Researcher: How does an antibody hold a surface where acidic side chains sit among hydrophobic ones and exposed strand backbone? Each calls for a different kind of partner, and this PRC-barrel domain-containing protein presents them together.

The target sequence is: MMNISEFQMKDVVDVSNGKKLGSIGDIDINVTNGKIQAIIIGGSGRVLGFFGKEEEILIPWRNIVKIGEDVILVRLS

The starting antibody Fv is: VH: QLQLQESGPGLVKPSETLTLTCTVSGGSISSGYYFWVWIRQPPGKGLEWIGHINILGYTKYNPSLKSRVTVSVDTSKNQFSLKLNSVAATDTALYYCARGVRRRGSASADIWGQGTLVTVSS VL: QSALTQPASVSGSPGQSITISCTGTSSDVGGYSGFSWYQQHPGKAPELMIYKVSTRPSGVSDRFSGSKSGNTASLTISGLQAEDEADYYCSSNLGTTRLVFGGGTKLTVL

Co-folded model of the target and the binder:
């Protein structure tokens, strides 16, 4: 079992290039069926393009390859 | 400057499928920061969100249209598309494509196409 | 049930300030996140005037300001001018990612 705070503490990493994308800032949940549809990565730092920018990326749940102890691996390509 | 241009038929018969394409120029559709939006406006009425997609294939649709709508992306052509099945007279509207951006939990459409009028008539 | 509610119309005289309200009543998970405002002149595409409740995009006059209290967002236009006569739409996110628009407000400058 994993609570939301444990999930949000992990680094999200793109498996295709090893790039750190950041941490989960929010989660899109389908309230009708209780399933997570996507994770939302908060957009600051060089990895996402612009320092200080507040843009966010929505990554579909199906793009998660593995949820490890310290990292969440996603496939963006 | 990034620009959006809608294209497609101006007239569609009832029960047929409406297909519209939005061409993105002056920038890439492949950015992970943006989502690509379809919005319509029936004559004399307000704006209605149809649906949107990002380059990773995350889609969201207006529940009232969900059974009939598909949005897709073609990165090789720098385009995204709307397919609306089984059209009726009530689908007559000005159709806009737009670029959406999500900032700190807040989404907005910051760049809009000029709109294309689609009339559903026999 | 849930929607963004705007008055159908508002009016003001040149030089005055007016405020257009936008109220969400949904109790959905996540509620309403962020508010944006769009101006639409007849025959034209909508133009983003305010995002993130109170932020103006580059090129938008500082006569336009936004605010929020609870689930009610407000667009205030100061120094009202004839060209401000247009339809105004608010938008927000409902349940994190659903984009919703208000019904629109017609601003008449008398």
């Amino acid at each position: 079992m994993m609570n939301i705070s444990e999930f949000q503490m992990k680094d999200v990493v793109d498996v295709s290039n090893g790039k750190k994308l950041g941490s989960i800032g929010d989660i899109d949940i389908n309230v009708t069926n209780g399933k997570i549809q996507a994770i939302i990565i908060g957009g600051s730092g060089r990895v996402l393009g612009f320092f200080g920018k507040e843009e966010e990326i929505l990554i579909p749940w199906r793009n998660i390859v593995k949820i490890g102890e310290d990292v969440i691996l996603v496939r963006l390509s | 400057q990034l620009q959006l241009q809608e294209s497609g038929p101006g007239l569609v018969k009832p029960s047929e499928t409406l297909t519209l394409t939005c061409t993105v120029s002056g920038g890439s559709i492949s950015s992970g920061y943006y989502f690509w939006v379809w919005i319509r406006q029936p004559p004399g009425k307000g704006l209605e969100w149809i649906g949107h997609i990002n380059i990773l294939g995350y889609t969201k649709y207006n529940p009232s249209l969900k059974s009939r709508v598909t949005v897709s992306v073609d990165t090789s052509k720098n385009q995204f598309s709307l397919k609306l099945n089984s059209v009726a007279a009530t689908d007559t509207a000005l159709y806009y494509c737009a670029r959406g951006v999500r900032r700190r939990g807040s989404a907005s459409a910051d760049i809009w196409g000029q709109g294309t009028l689609v009339t559903v008539s026999s | 049930q849930s929607a963004l509610t705007q008055p159908a119309s508002v009016s003001g005289s040149p030089g005055q300030s007016i405020t257009i309200s936008c109220t969400g009543t949904s109790s959905d998970v996540g509620g309403y996140s962020g508010f944006s405002w769009y101006q639409q002149h007849p025959g034209k595409a909508p133009e983003l005037m305010i995002y993130k409740v109170s932020t103006r995009p580059s090129g938008v006059s500082d006569r336009f300001s936004g605010s929020k209290s609870g689930n009610t967002a407000s667009l205030t236009i100061s120094g009202l001018q004839a060209e401000d006569e247009a339809d105004y739409y608010c938008s927000s996110n409902l349940g994190t990612t659903r984009l919703v628009f208000g019904g629109g407000t017609k601003l008449t400058v008398l």

Modeller: The structures here are computed rather than measured, as is every verdict on whether binding rises, falls or holds. HC and LC mark the binder's heavy and light chains, numbered sequentially rather than by an antibody scheme. At the start, CDR-H3 arginines and LC K52 face target E54, E55 and E56, while CDR-H2 lies across target L58, I59 and P60 and reaches D28.

Researcher: What does HC R102→Y in CDR-H3 do?

Modeller: Computed binding goes down. The arginine lies against target E56, forming a salt bridge and a backbone hydrogen bond. The tyrosine design cannot be placed reliably, so the cause is an inference: a neutral ring cannot replace that charge pair.

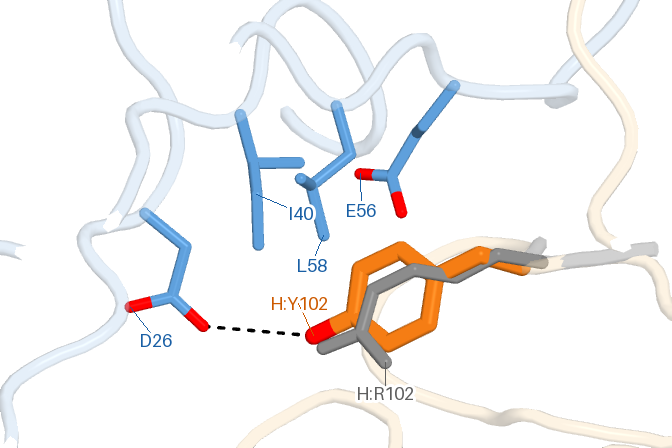
HC R102→Y near target D26, I40, E56 and L58, with the old side chain gray, the new one orange and target residues blue. Dashes in these pictures mark polar contacts in a single prediction; the text counts only contacts that most of the models share.

Researcher: And LC K52→R, in CDR-L2?

Modeller: Predicted affinity is about the same. Arginine keeps the salt bridge to target E54, though not lysine's packing against it, suggesting that charge matters more than shape here. The starting design remains the running best.

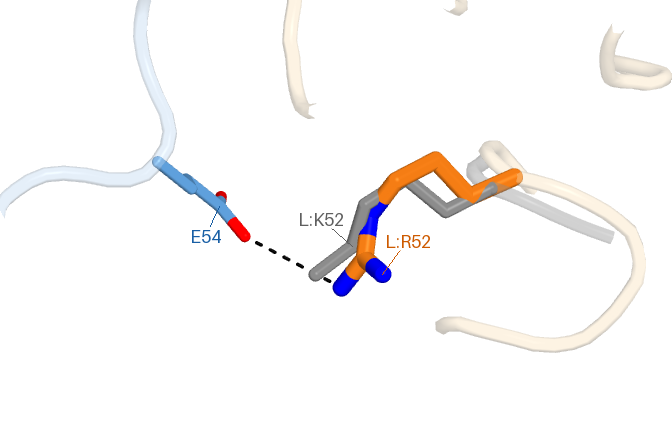
LC K52→R beside target E54.

Researcher: What about HC Y58→K in CDR-H2?

Modeller: That is a predicted loss. Tyrosine hydrogen-bonds to target D28 and rests on A38, L58 and P60. Lysine could in principle pair with the aspartate, but probably replaces the ring's broad surface poorly. Its design has no dependable bound structure.

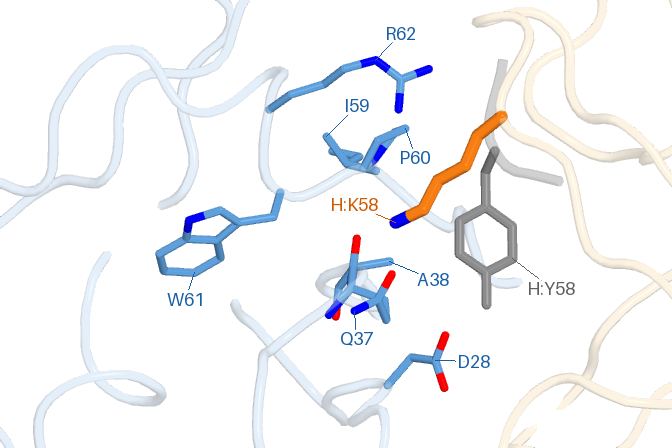
HC Y58→K laid onto the earlier pose, near target D28, A38 and P60.

Researcher: How does HC Y33→N in CDR-H1 fare?

Modeller: Predicted affinity increases, and this becomes the running best. Tyrosine leans on target E55, whereas asparagine hydrogen-bonds to the E56 backbone and contacts I57. This engagement of the strand may outweigh the salt bridge that HC R103 loses with target E55.

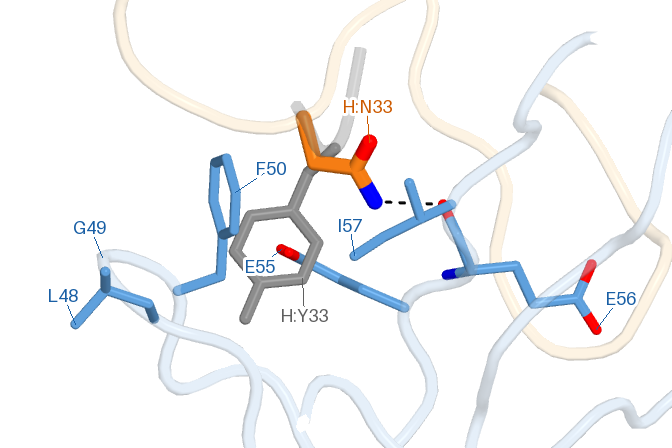
HC Y33→N with target E55, E56 and I57.

Researcher: On that background, what does HC R104→Y in CDR-H3 give?

Modeller: Computed binding holds roughly level, so arginine stays. Tyrosine gives up the salt bridge to target E54 but keeps the packing and backbone hydrogen bond there, adding contact with G43 and a backbone bond to E56. These may offset the missing charge, though neighbouring contacts also shift.

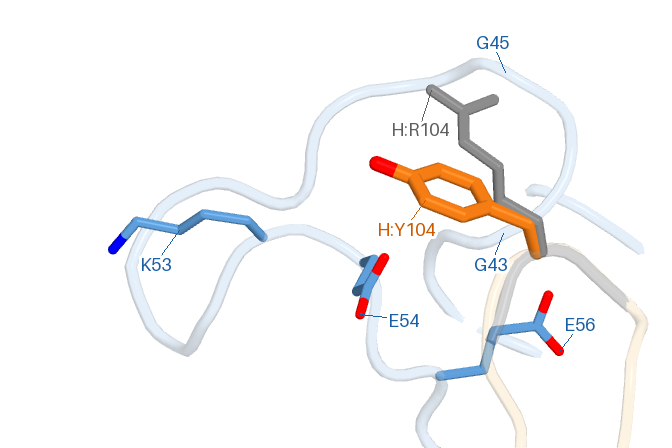
HC R104→Y among target G43, E54 and E56.

Researcher: What happens with HC N54→F in CDR-H2?

Modeller: The predicted effect is about neutral, and the mutation is not kept. Asparagine's hydrogen bond to the target L58 backbone gives way to ring packing on that residue. HC Y58 gains contact with target Q37 while some other contacts lapse, apparently an even trade.

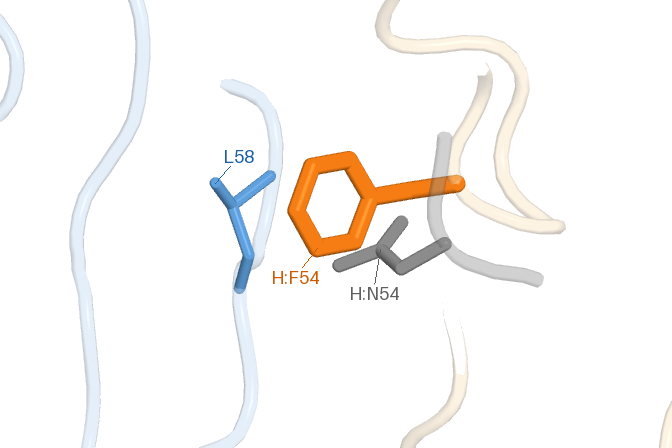
HC N54→F beside target L58.

Researcher: And HC N54→M?

Modeller: Computed binding goes down sharply. Methionine cannot reproduce the amide's hydrogen bond to target L58, but neither can phenylalanine. Perhaps a flat ring compensates where a flexible chain cannot; without a trustworthy structure, that remains a guess.

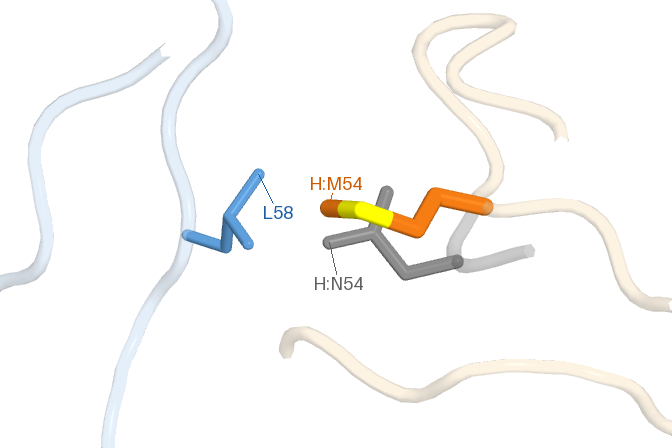
HC N54→M next to target L58.

Researcher: What about HC F35→W in CDR-H1?

Modeller: Predicted affinity decreases. Phenylalanine sits against target L58, and the larger indole may not fit that space, although the new binding geometry is uncertain.

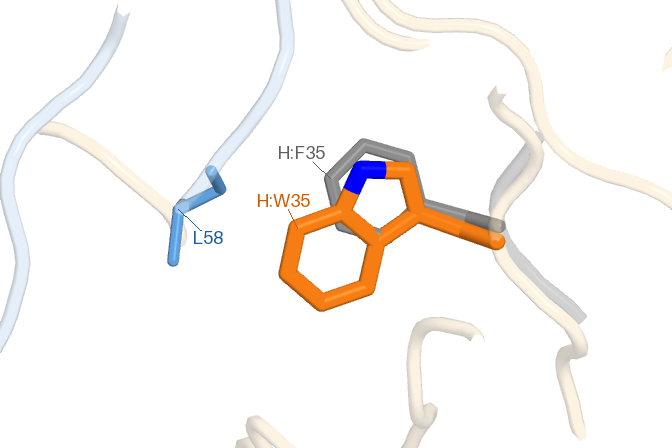
HC F35→W with target L58.

Researcher: How does HC G57→Y in CDR-H2 compare?

Modeller: There is little predicted change, so glycine stays. It only grazes target P60 and R62, and tyrosine merely brushes R62, so the added ring seems to find little to hold. HC N33 also loses its bond to the target backbone.

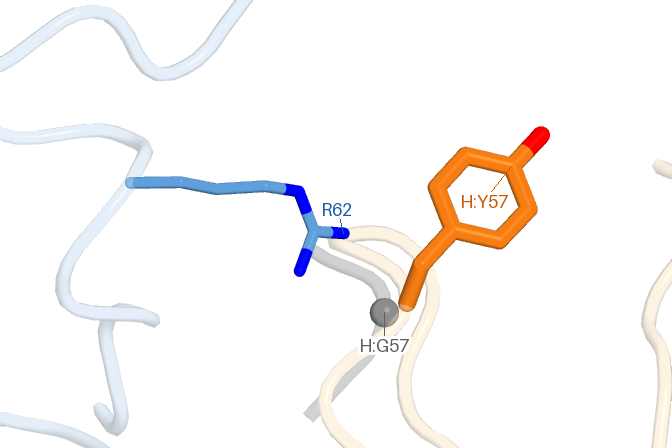
HC G57→Y near target R62.

Researcher: What does HC Y58→I do?

Modeller: It brings a large predicted loss, with no reliable placement on the target. Tyrosine covers target D28, A38, L58 and P60 and hydrogen-bonds to D28. Taken with the lysine design, this suggests that neither hydrophobicity nor positive charge alone replaces a ring bearing a hydroxyl.

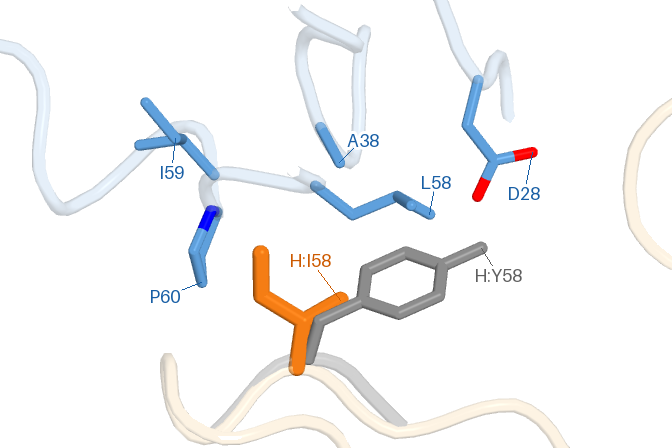
HC Y58→I laid onto the earlier pose, with target D28, A38, L58 and P60.

Researcher: And HC N54→D?

Modeller: The predicted effect is strongly negative, and the bound arrangement is unresolved. Aspartate has asparagine's shape but cannot donate a hydrogen bond to the target L58 backbone. It also lacks phenylalanine's packing surface and brings negative charge toward an acidic site, a plausible added penalty.

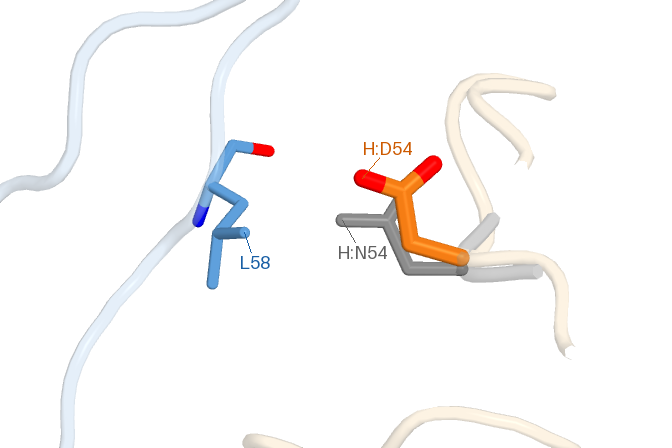
HC N54→D laid onto the earlier pose, beside target L58.

Researcher: Back in CDR-H1, what about HC N33→F?

Modeller: Predicted affinity hardly moves, and asparagine is retained. Phenylalanine trades the hydrogen bond to the target E56 backbone for hydrophobic contact with F51 and L76, while still touching I57. Since a ring is tolerated, smaller size alone probably does not explain asparagine's advantage over tyrosine.

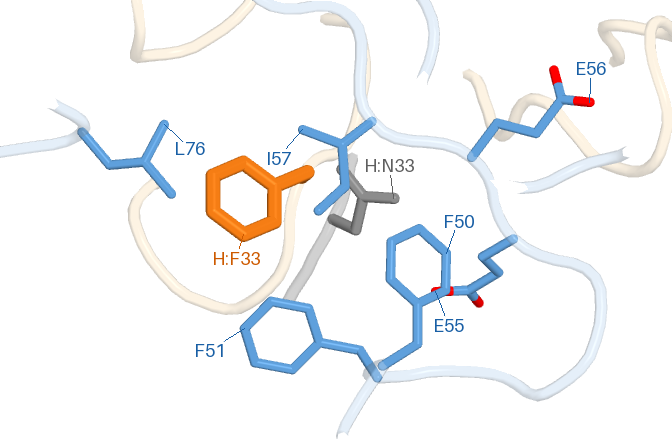
HC N33→F among target F51, E56, I57 and L76.

Researcher: What comes of HC K60→D in CDR-H2?

Modeller: Computed binding goes down. Lysine forms a salt bridge with target D28, and aspartate would set like charges face to face. Repulsion is a reasonable inference, though no firm structure shows it.

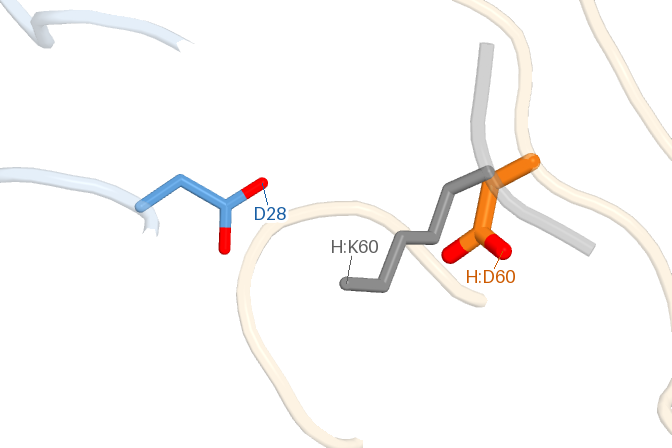
HC K60→D near target D28.

Researcher: How about HC G32→I in CDR-H1?

Modeller: That gives a predicted gain and joins HC N33 in the running best. Glycine makes no consistent contact, whereas isoleucine reaches target I57. HC N33 leaves target E56 and I57 to hydrogen-bond with E55, which also gains packing from HC V101 and recovers its salt bridge with HC R103. Both the hydrophobic contact and this rearrangement may contribute.

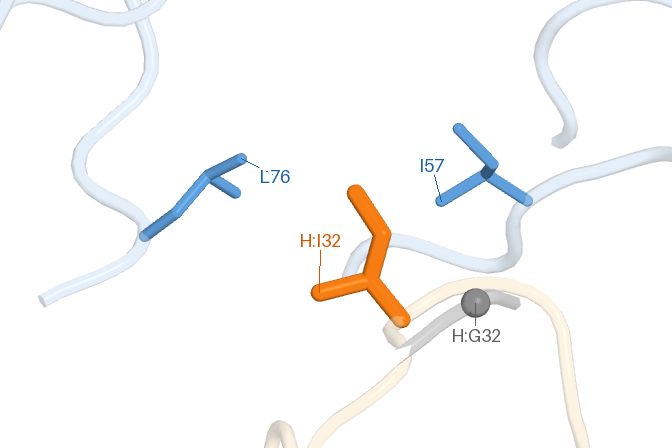
HC G32→I with target I57 and L76, the old binder laid onto the new pose.

Researcher: What does HC L56→P in CDR-H2 do from there?

Modeller: Computed binding goes up, so proline enters the running best. Leucine's packing against target I59, P60 and L76 is replaced by a backbone hydrogen bond to N63, in a helix, while HC I32 picks up target L76. Proline restricts the backbone and may hold the loop in a suitable shape.

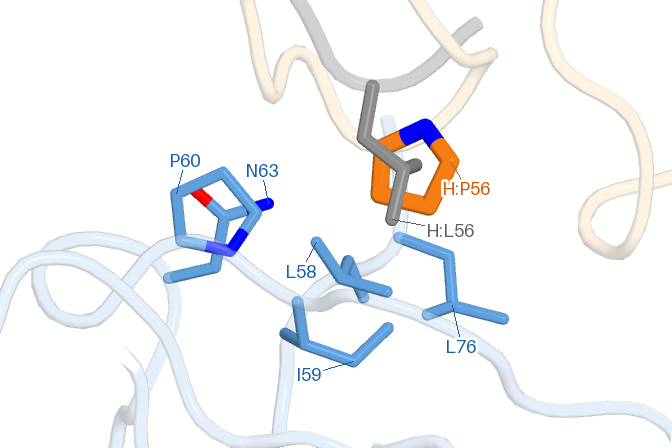
HC L56→P among target I59, P60, N63 and L76.

Researcher: And HC R103→S in CDR-H3?

Modeller: The predicted effect is negative. Serine still touches target E54 but loses arginine's packing and salt bridge with E55. Target E54 also loses its salt bridge to HC R104 and its packing with LC K52, so this arginine may help organize its neighbours.

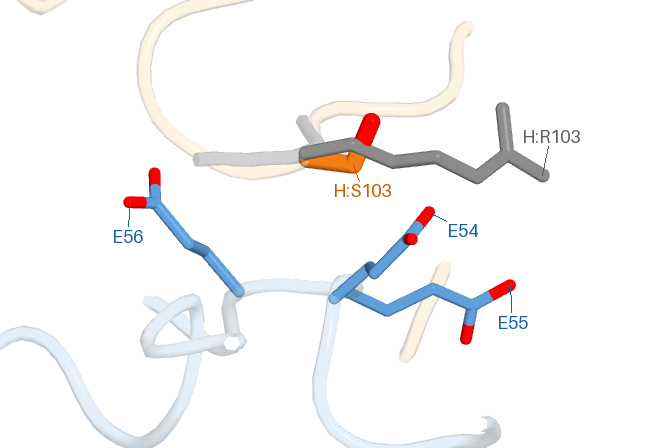
HC R103→S with target E54, E55 and E56.

Researcher: What happens with HC I32→G in CDR-H1?

Modeller: Predicted affinity decreases, so isoleucine stays. By now it nestles against target F51, I57 and L76, whereas glycine only skims F51. HC V101 loses its packing and HC R103 its salt bridge with target E55. HC N33 regains the target E56 backbone and HC P56 reaches target L76, but apparently without making up the difference.

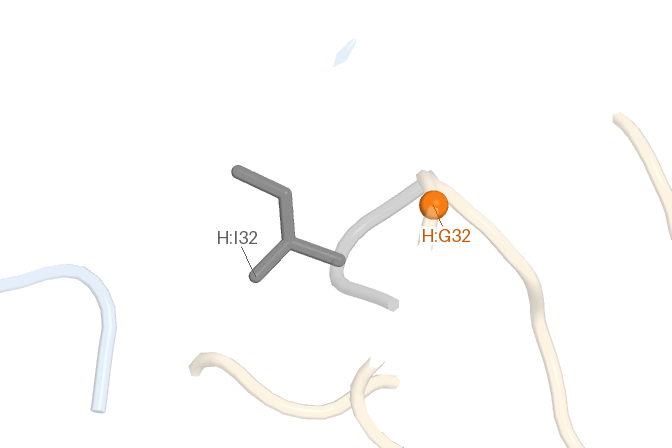
HC I32→G, the old binder laid onto the new pose, with no target residue close enough to draw.

Researcher: Which design is best overall?

Modeller: The one combining HC G32→I, HC Y33→N and HC L56→P. Its predicted gain over the start is large, and its modelled interface is moderately confident.

Its sequence is: VH: QLQLQESGPGLVKPSETLTLTCTVSGGSISSINYFWVWIRQPPGKGLEWIGHINIPGYTKYNPSLKSRVTVSVDTSKNQFSLKLNSVAATDTALYYCARGVRRRGSASADIWGQGTLVTVSS VL: QSALTQPASVSGSPGQSITISCTGTSSDVGGYSGFSWYQQHPGKAPELMIYKVSTRPSGVSDRFSGSKSGNTASLTISGLQAEDEADYYCSSNLGTTRLVFGGGTKLTVL

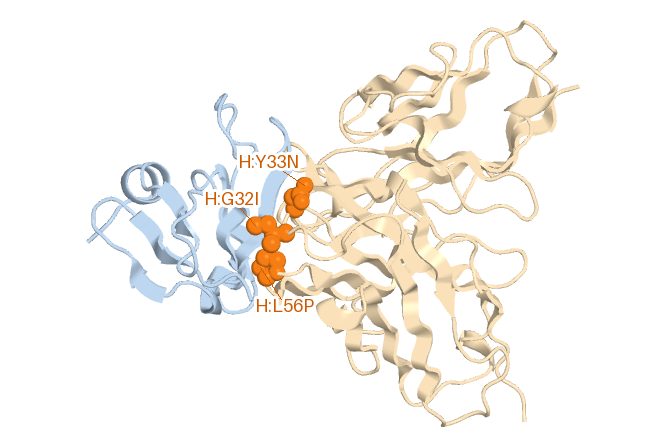
The whole final complex, with the target pale blue, the binder pale orange and side chains that differ from the start as orange spheres.

Researcher: So what does this target want from a binder?

Modeller: The predictions favor positive charge and backbone pairing along the acidic stretch, especially arginines at HC 102 and HC 103 facing target E56 and E55. Around target E54 there is more freedom: LC 52 accepts lysine or arginine, and HC 104 arginine or tyrosine.

For the hydrophobic surface, they favor isoleucine at HC 32 against target F51, I57 and L76, phenylalanine at HC 35 on target L58, and tyrosine at HC 58 spanning target D28 and the nonpolar residues beside it. Proline suits HC 56, near the target helix. HC 33 and HC 54 each accept asparagine for hydrogen bonding or phenylalanine for packing.

They argue against aspartate at HC 54 or HC 60, methionine at HC 54, tryptophan at HC 35 and glycine at HC 32, and against giving up the HC 58 tyrosine or the arginines at HC 102 and HC 103.